Side-chain changes in a nanobody against a Youngiibacter Stage 0 sporulation protein A homolog

The nanobody covers a surface of loops and neighbouring helices on the Stage 0 sporulation protein A homolog from Youngiibacter, mainly through CDR1 and CDR3. All structures and outcomes here are model predictions, untested by experiment.

Target, possibly a single domain: MKEQTIVIGHSSMSVIEKLRTSLERRGYRIYAFQSIEEVLRTARRVKPDIVIMPLEIGGSSTVATARVLESDFVTSVVFIVDQPEGPFRKTLETMNLYAYITFPMTLDSLYKTVELAVNTSRKILELKLKLLEVEKKLEGRITVEKAKGILMKEENMTEEEAFACLRKMAMDMCLPMEKAAKAVVSHGFRKE

Starting nanobody: QVQLVESGGGLVQAGGSLRLSCAASGSIFSRNSFGWYRQAPGKERELVAAITSSGSTKYADSVKGRFTISRDNAKNTVYLQMNSLKPEDTAVYYCNFRSGFTDDPDILYLEYWGKGTPVTVSS

Predicted structure:
């Protein structure tokens, strides 16, 4: 099983140590820092399963950092909140994946919340990577259609002839169809 | 995040009085516990007084009868009235906020500290 990692940000070392001690007992690898900058830098390097941090560290908001981490497919954020009502809810609605924790809570509740957050973050990353793969395949098919259009218009081929031409080019070049098509789109068709 | 700002410290002669204040940011003050701690140079930080959300109080033996902790939930402020001050009370006094007041090891709580306000009691 891949090691599960968490980055913790908080201005208070006593809070950091309480969370570290509790979560390390459950087998998580913990990186913890007192600054937003170190949290972001480490999260980009390590790509933790989640980041746990409050809405502010040292008087500075963490919301922009959380959005960057999410939009760059680095990690999901679990917020530590004192008041789960009001303006905090609007902030959560603008984010793709979130959870929050408030204290006091039982250790069992912390463990269950973190386990769910880690598992959900991993699943969302998996789905996003699959979506990017499908989008890349679609782009390749669009390129093939463009190349067929060029061959049909400029070389007076039927659609079937253009497709066969691209297939032969791909076979001769030992490349996928979309690479042969890209050559046609980029450089035009060359008999030479 | 909770922020704590202490005030009211300073220099005072033995037998005198001071009133420390700790203003807490946020609207959750009424359901949380607060404490005053102090740290003299070269010594460990020690609890002076604590007050729960229900108003129950606890004091260190060295200050019982001389110090009184209180809270004003409307102002999000906790106070420490220090009477009959002694040179031994000289320390930096810290306000402490806890998300709960329990020694139960199965309950996790968060703890926040102010920056401290110095108190010097001259002989």
């Amino acid at each position: 099983m891949k090691e599960q990692t968490i980055v913790i940000g908080h201005s208070s070392m006593s809070v950091i140590e309480k969370l570290r001690t509790s979560l390390e007992r459950r087998g998580y690898r913990i990186y913890a820092f007192q600054s937003i900058e170190e949290v972001l830098r480490t999260a980009r390097r390590v790509k933790p399963d989640i980041v746990i941090m409050p809405l502010e560290i040292g008087g500075s908001s963490t919301v922009a950092t959380a959005r960057v981490l999410e939009s760059d497919f680095v990690t999901s954020v679990v917020f530590i909140v004192d008041q789960p009502e009001g303006p905090f809810r609007k902030t959560l609605e603008t984010m793709n994946l979130y959870a929050y924790i408030t204290f006091p809570m039982t250790l069992d509740s912390l463990y269950k919340t973190v386990e769910l957050a880690v598992n959900t973050s991993r699943k969302i990353l998996e789905l996003k990577l699959k979506l990017l793969e499908v989008e890349k395949k679609l782009e390749g098919r669009i390129t093939v259609e463009k190349a067929k259009g060029i061959l049909m218009k400029e070389e007076n081929m039927t659609e079937e002839e253009a497709f066969a031409c691209l297939r032969k080019m791909a076979m001769d070049m030992c490349l996928p169809m979309e690479k042969a098509a890209k050559a046609v789109v980029s450089h035009g068709f060359r008999k030479e | 995040q909770v922020q704590l700002v202490e005030s009211g410290g300073g220099l005072v002669q033995a037998g005198g009085s001071l009133r420390l204040s700790c203003a807490a940011s946020g609207s959750i003050f009424s359901r949380n516990s607060f404490g005053w701690y102090r740290q003299a140079p070269g010594k460990e930080r020690e609890l002076v007084a604590a007050i729960t959300s229900s108003g129950s109080t606890k004091y260190a033996d060295s200050v019982k009868g001389r110090f009184t902790i209180s809270r004003d939930n409307a102002k999000n402020t906790v106070y420490l009235q220090m009477n009959s001050l002694k040179p031994e009370d000289t320390a930096v006094y810290y306000c402490n906020f806890r998300s709960g007041f329990t020694d139960d090891p199965d309950i996790l709580y968060l703890e926040y500290w102010g920056k401290g306000t110095p108190v010097t009691v001259s002989s």

Numbering is sequential along each chain, not by an antibody scheme. Every change is made in the nanobody, and each design is compared with the baseline, the best design so far.

1. CDR1 takes p.Ile28Leu and CDR3 p.Gly100Ser. Ile28 rests against target Asp82 and Gln83, while Gly100 grazes target Pro104. By the model, the design is about as likely to bind, and the baseline stays. Leu28 keeps the same partners, as suits an isomer, and Ser100 meets Pro104 without evident benefit.

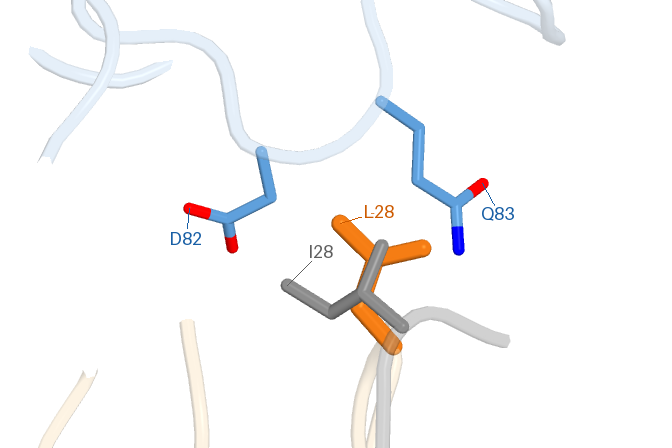
The p.Ile28Leu change beside target Asp82 and Gln83, with old side chains gray, new ones orange and target residues blue. Dashes in these pictures mark polar contacts in a single prediction; the text counts only contacts that most of the models share.

2. With p.Arg31Leu (CDR1) and p.Pro105Glu (CDR3), the residues replaced are an arginine hydrogen-bonded to the target Asp82 backbone and a proline skimming target Leu107. Predicted binding becomes less likely. No reliable pose emerges, perhaps because leucine cannot supply that bond or because the loop needs proline's rigidity.

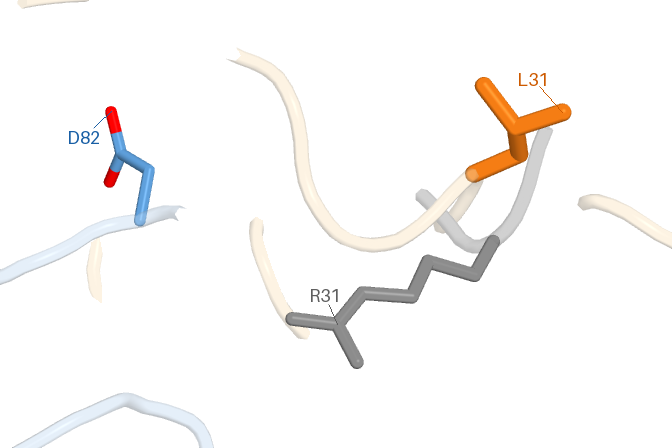
Overlaid on the baseline pose, p.Arg31Leu near target Asp82.

3. Both p.Leu108Ser and p.Glu111Gly fall in CDR3. Leu108 lies against target Lys18, Phe103 and Leu107 and pairs backbones with target Met105; the Glu111 backbone bonds to target Ser14. The model finds this design less likely to bind and cannot place it confidently. Serine probably leaves a nonpolar patch uncovered, while glycine may loosen the loop.

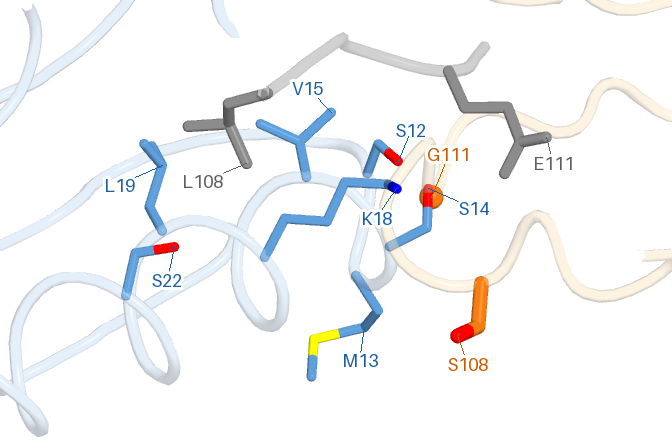
Overlaid on the baseline pose, p.Leu108Ser and p.Glu111Gly near target Ser14, Val15 and Lys18.

4. Next come p.Ser99Arg and p.Leu108Asp, at CDR3 residues that both touch target Phe103. Binding is less likely in the model. The pose is uncertain, plausibly because burying charge beside an aromatic ring costs favorable contact with water.

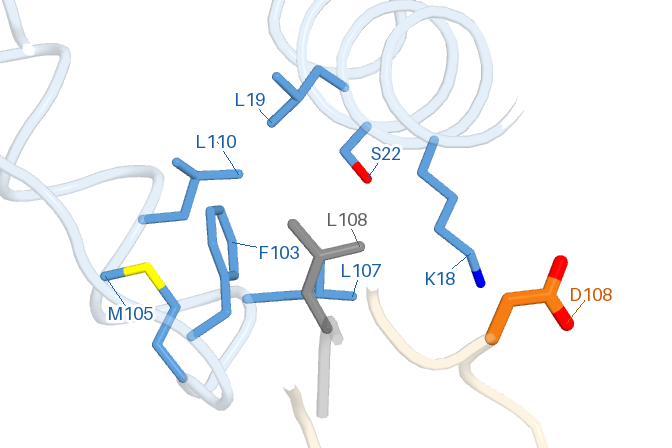
Overlaid on the baseline pose, p.Leu108Asp near target Lys18, Phe103 and Leu107.

5. The changes p.Phe29Asn (CDR1) and p.Tyr109Trp (CDR3) replace a phenylalanine without steady contacts and a tyrosine brushing target Lys18, Phe103 and Pro104. By the model, this design is more likely to bind, and it becomes the baseline. Asn29 grazes target Pro104, and the Trp109 backbone bonds to target Lys18. The loops may sit better, though neither change can be credited alone.

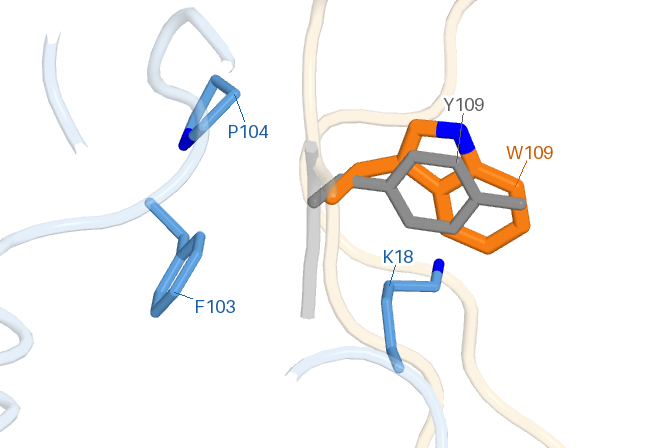
The p.Tyr109Trp change beside target Lys18, Phe103 and Pro104.

6. This design combines p.Leu108Lys and p.Glu111Gly. Leu108 now also reaches target Leu110, and the Glu111 backbone bonds to target Ser12 and Ser14. The model rates binding far less likely. It finds no dependable pose; lysine would bring positive charge to a largely nonpolar site beside target Lys18.

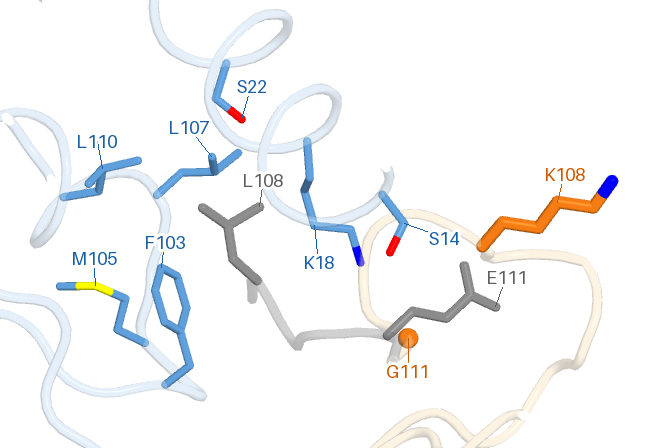
Overlaid on the baseline pose, p.Leu108Lys and p.Glu111Gly near target Ser14, Lys18 and Phe103.

7. Here p.Asn29Tyr alters a light contact with target Pro104, and p.Leu108Gly removes the side chain lying on target Phe103, Leu107 and Leu110. The result is far less likely to bind, by the model. Its placement is unresolved. Glycine could still pair backbones, so lost packing is a plausible cause, although Tyr29 may contribute.

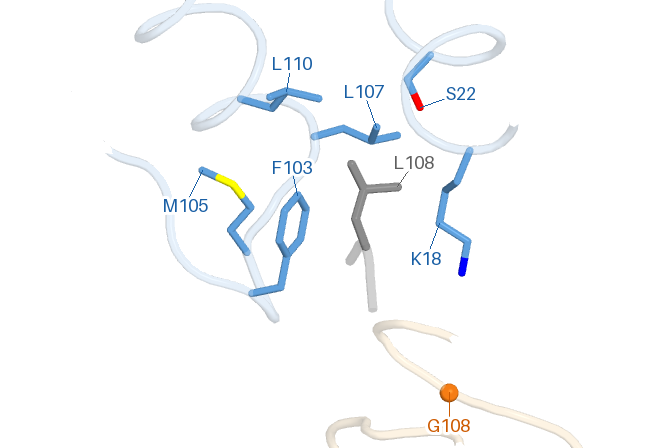
Overlaid on the baseline pose, p.Leu108Gly near target Phe103, Leu107 and Leu110.

8. In CDR3, p.Leu110Ile and p.Glu111Gln replace the leucine against target Val15 and Phe103 and the glutamate bonded through its backbone to target Ser12 and Ser14. The predicted likelihood of binding is essentially unchanged, and the baseline stays. Ile110 keeps the packing, probably because its size and chemistry match. Gln111 only brushes the serines and Trp109 loses its bond to target Lys18, so these bonds appear dispensable.

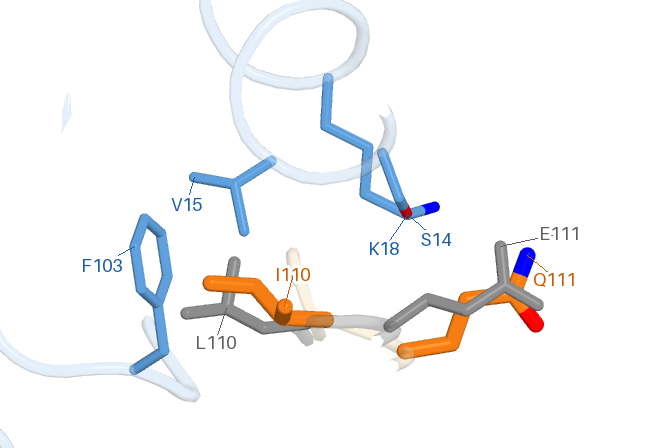
The p.Leu110Ile and p.Glu111Gln changes beside target Ser14, Val15, Lys18 and Phe103.

9. The pair p.Leu108Tyr and p.Glu111Ala revisits the residues facing the target's Phe103 patch and Ser14. By the model, binding is far less likely. No convincing complex forms. Tyrosine may be too bulky for leucine's place, though the effect of Ala111 cannot be separated.

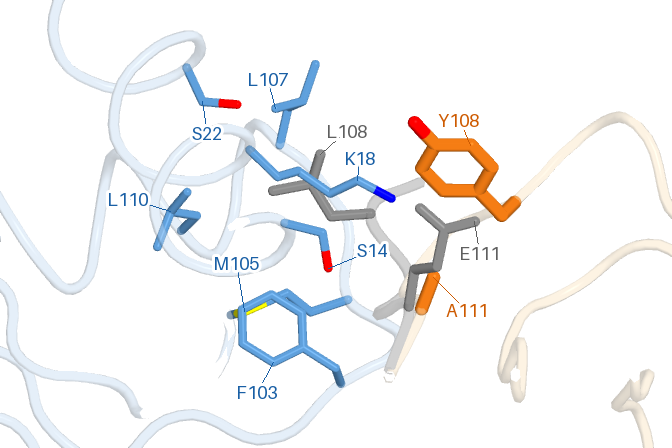
Overlaid on the baseline pose, p.Leu108Tyr and p.Glu111Ala near target Ser14, Phe103 and Leu107.

10. Together, p.Leu110Lys, p.Glu111Ala and p.Tyr112Asp alter the CDR3 stretch that covers target Val15 and Phe103, bonds to Ser12 and Ser14, and grazes His10. This design is predicted to be far less likely to bind. It has no trustworthy pose, and a charge against the target's valine and phenylalanine is one likely reason.

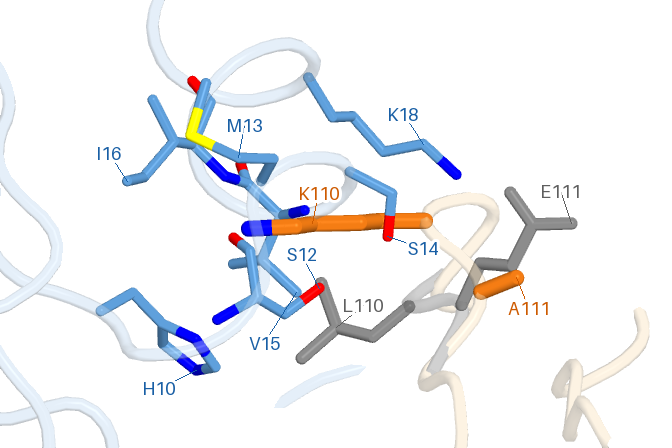
Overlaid on the baseline pose, p.Leu110Lys and p.Glu111Ala near target His10, Ser14 and Val15.

11. The changes are p.Ile28Ser and p.Asp106Lys (CDR3). In this baseline Ile28 has no steady contact, and Asp106 pairs backbones with target Leu107. The model judges the design more likely to bind, making it the baseline. Ser28 bonds to the target Asp82 backbone and touches Gln83, while nanobody Ser27 loses contact with Asp82. Lys106 keeps the backbone pairing despite its reversed charge. The new polar contact may help, but its effect is not isolated.

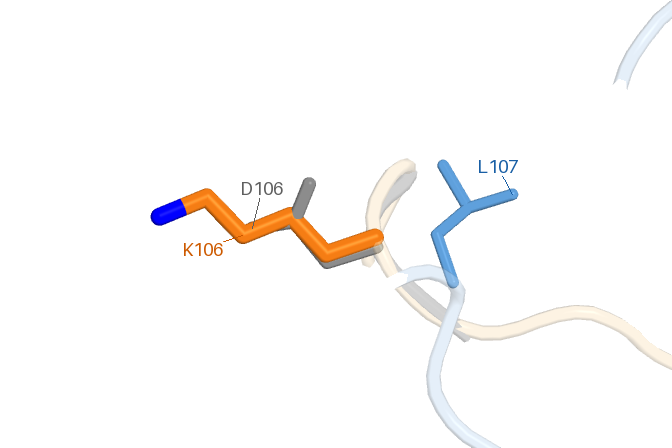
The p.Asp106Lys change beside target Leu107.

12. CDR3 receives p.Phe101Trp, p.Ile107Glu and p.Glu111Pro. Phe101 has no steady partner, Ile107 skims target Pro104, Met105 and Thr106, and the Glu111 backbone bonds to target Ser14. By the model, binding is far more likely, and all three changes enter the baseline. Pro111 nestles against target Ser14, Val15 and Lys18, and Glu107 against target Pro104; Trp101 still lacks a steady contact. Nanobody Asn29, Ser30 and Arg31 gain contacts with target Pro84, Glu85 and Pro104, respectively. Ser28 and Lys106 lose their hydrogen bonds, and Leu108 leaves target Lys18. Proline may stiffen the loop while covering the helix, but the gain belongs to the combination.

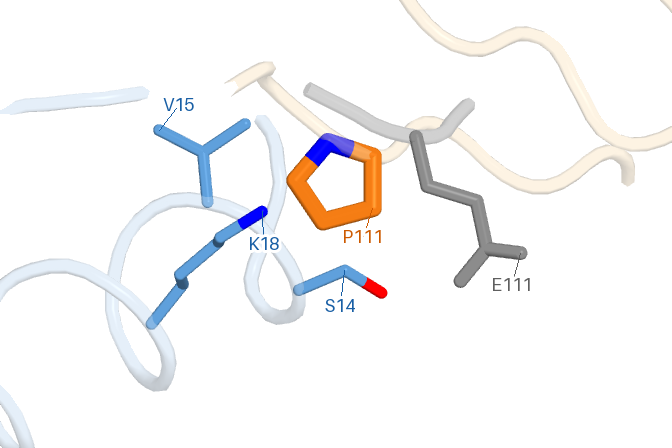
The p.Glu111Pro change beside target Ser14, Val15 and Lys18.

13. This design carries p.Ser28Phe, p.Leu108Arg and p.Tyr112Trp. Ser28 brushes target Asp82, Gln83 and Glu85, Leu108 covers the target's Phe103 patch, and Tyr112 now hydrogen-bonds to target His10 and Asp82. Modelled binding is far less likely. The pose is doubtful: arginine presumably suits the patch poorly, and tryptophan lacks tyrosine's hydroxyl.

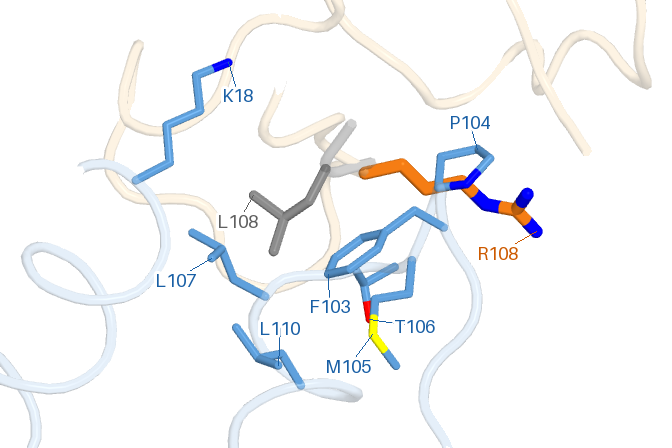
The p.Leu108Arg change beside target Phe103, Thr106, Leu107 and Leu110.

14. With p.Gly100Trp and p.Leu110Val, the changes reach a glycine grazing target Phe103 and Pro104 and the leucine on target Val15 and Phe103. The model makes this design far less likely to bind and settles on no pose. Tryptophan may crowd a space that earlier accepted serine, and valine may reach less far than leucine or isoleucine.

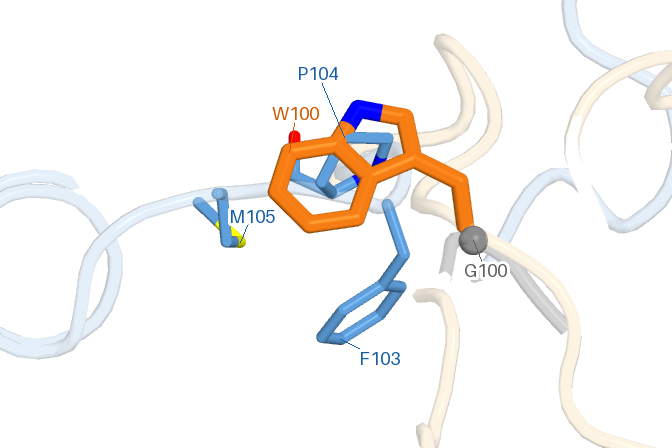
Overlaid on the baseline pose, p.Gly100Trp near target Phe103, Pro104 and Met105.

15. Next, p.Ser30Gly removes the CDR1 hydroxyl bonded to target Glu85, and p.Gly100Asp adds a side chain near target Phe103 and Pro104. Binding is far less likely, by the model. No firm pose remains, which could reflect the lost bond, a charge in a tight nonpolar space, or both.

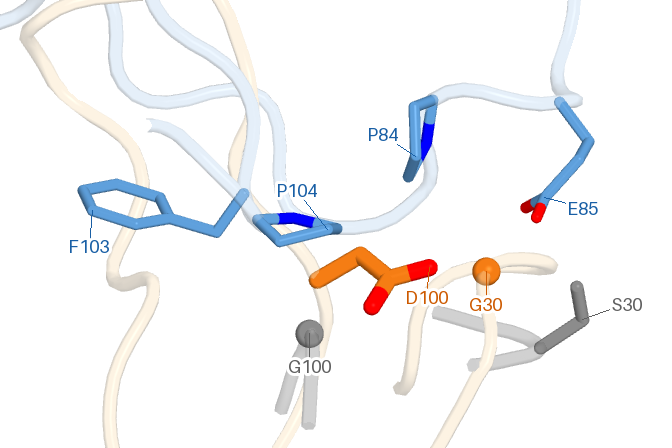
Overlaid on the baseline pose, p.Gly100Asp and p.Ser30Gly near target Pro84, Glu85, Phe103 and Pro104.

16. Here p.Gly100Trp accompanies p.Leu110Met, at the residues facing target Phe103 and, respectively, Pro104 and Val15. The prediction is a design far less likely to bind, with no reliable placement. Trp100, shared with design 14, is the natural suspect, although neither valine nor methionine is tested alone.

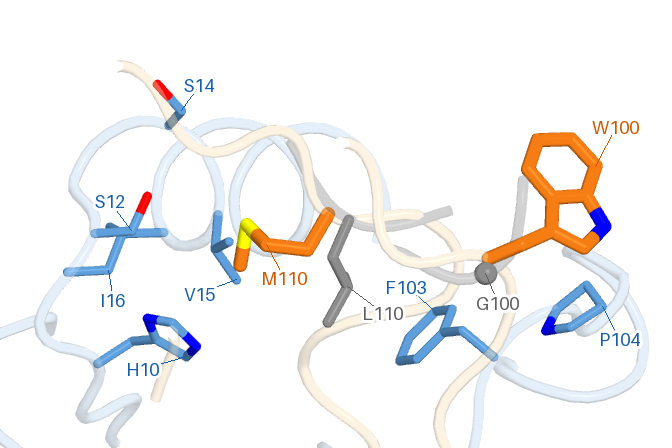
Overlaid on the baseline pose, p.Gly100Trp and p.Leu110Met near target Val15, Phe103 and Pro104.

17. In CDR1, p.Ser28Asn replaces the serine brushing target Asp82, Gln83 and Glu85, and p.Asn29Phe the asparagine that touches target Pro84 and bonds to the Phe103 backbone. By the model, the design is far less likely to bind. The nanobody adopts a different pose, with neither new residue in steady contact. Phenylalanine's side chain cannot hydrogen-bond, which may explain the shift.

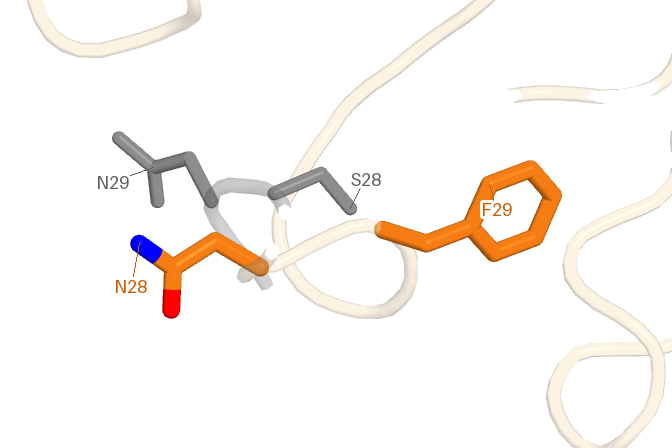
The p.Asn29Phe and p.Ser28Asn changes, with the baseline nanobody overlaid on the new pose and no target residue near enough to draw.

Design 12 is the best overall, with a confidently modelled interface, and is predicted to be far more likely to bind than the start. It carries p.Ile28Ser, p.Phe29Asn, p.Phe101Trp, p.Asp106Lys, p.Ile107Glu, p.Tyr109Trp and p.Glu111Pro.

Final nanobody: QVQLVESGGGLVQAGGSLRLSCAASGSSNSRNSFGWYRQAPGKERELVAAITSSGSTKYADSVKGRFTISRDNAKNTVYLQMNSLKPEDTAVYYCNFRSGWTDDPKELWLPYWGKGTPVTVSS

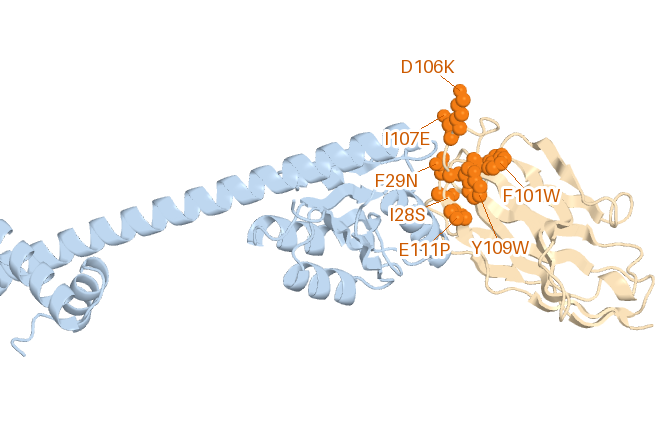
The final complex, with the target pale blue, the nanobody pale orange and side chains differing from the start as orange spheres.

The predictions favor a nonpolar core in CDR3. Nanobody Leu108 covers target Phe103, Leu107 and Leu110 and pairs backbones with Met105, while leucine or isoleucine at nanobody position 110 covers target Val15 and Phe103. Beside them, Pro111 fits the target helix at Ser14, Val15 and Lys18. The rim favors hydrogen-bonding side chains: nanobody Tyr112 for target His10 and Asp82, Asn29 for the target Phe103 backbone, and Ser30 for target Glu85.

Because changes always come in groups, individual preferences remain inferences. With that limit, the predictions argue against replacing nanobody Leu108 with small, charged or aromatic residues, placing charge at position 110, adding bulk or charge at position 100, or putting an aromatic ring at position 29.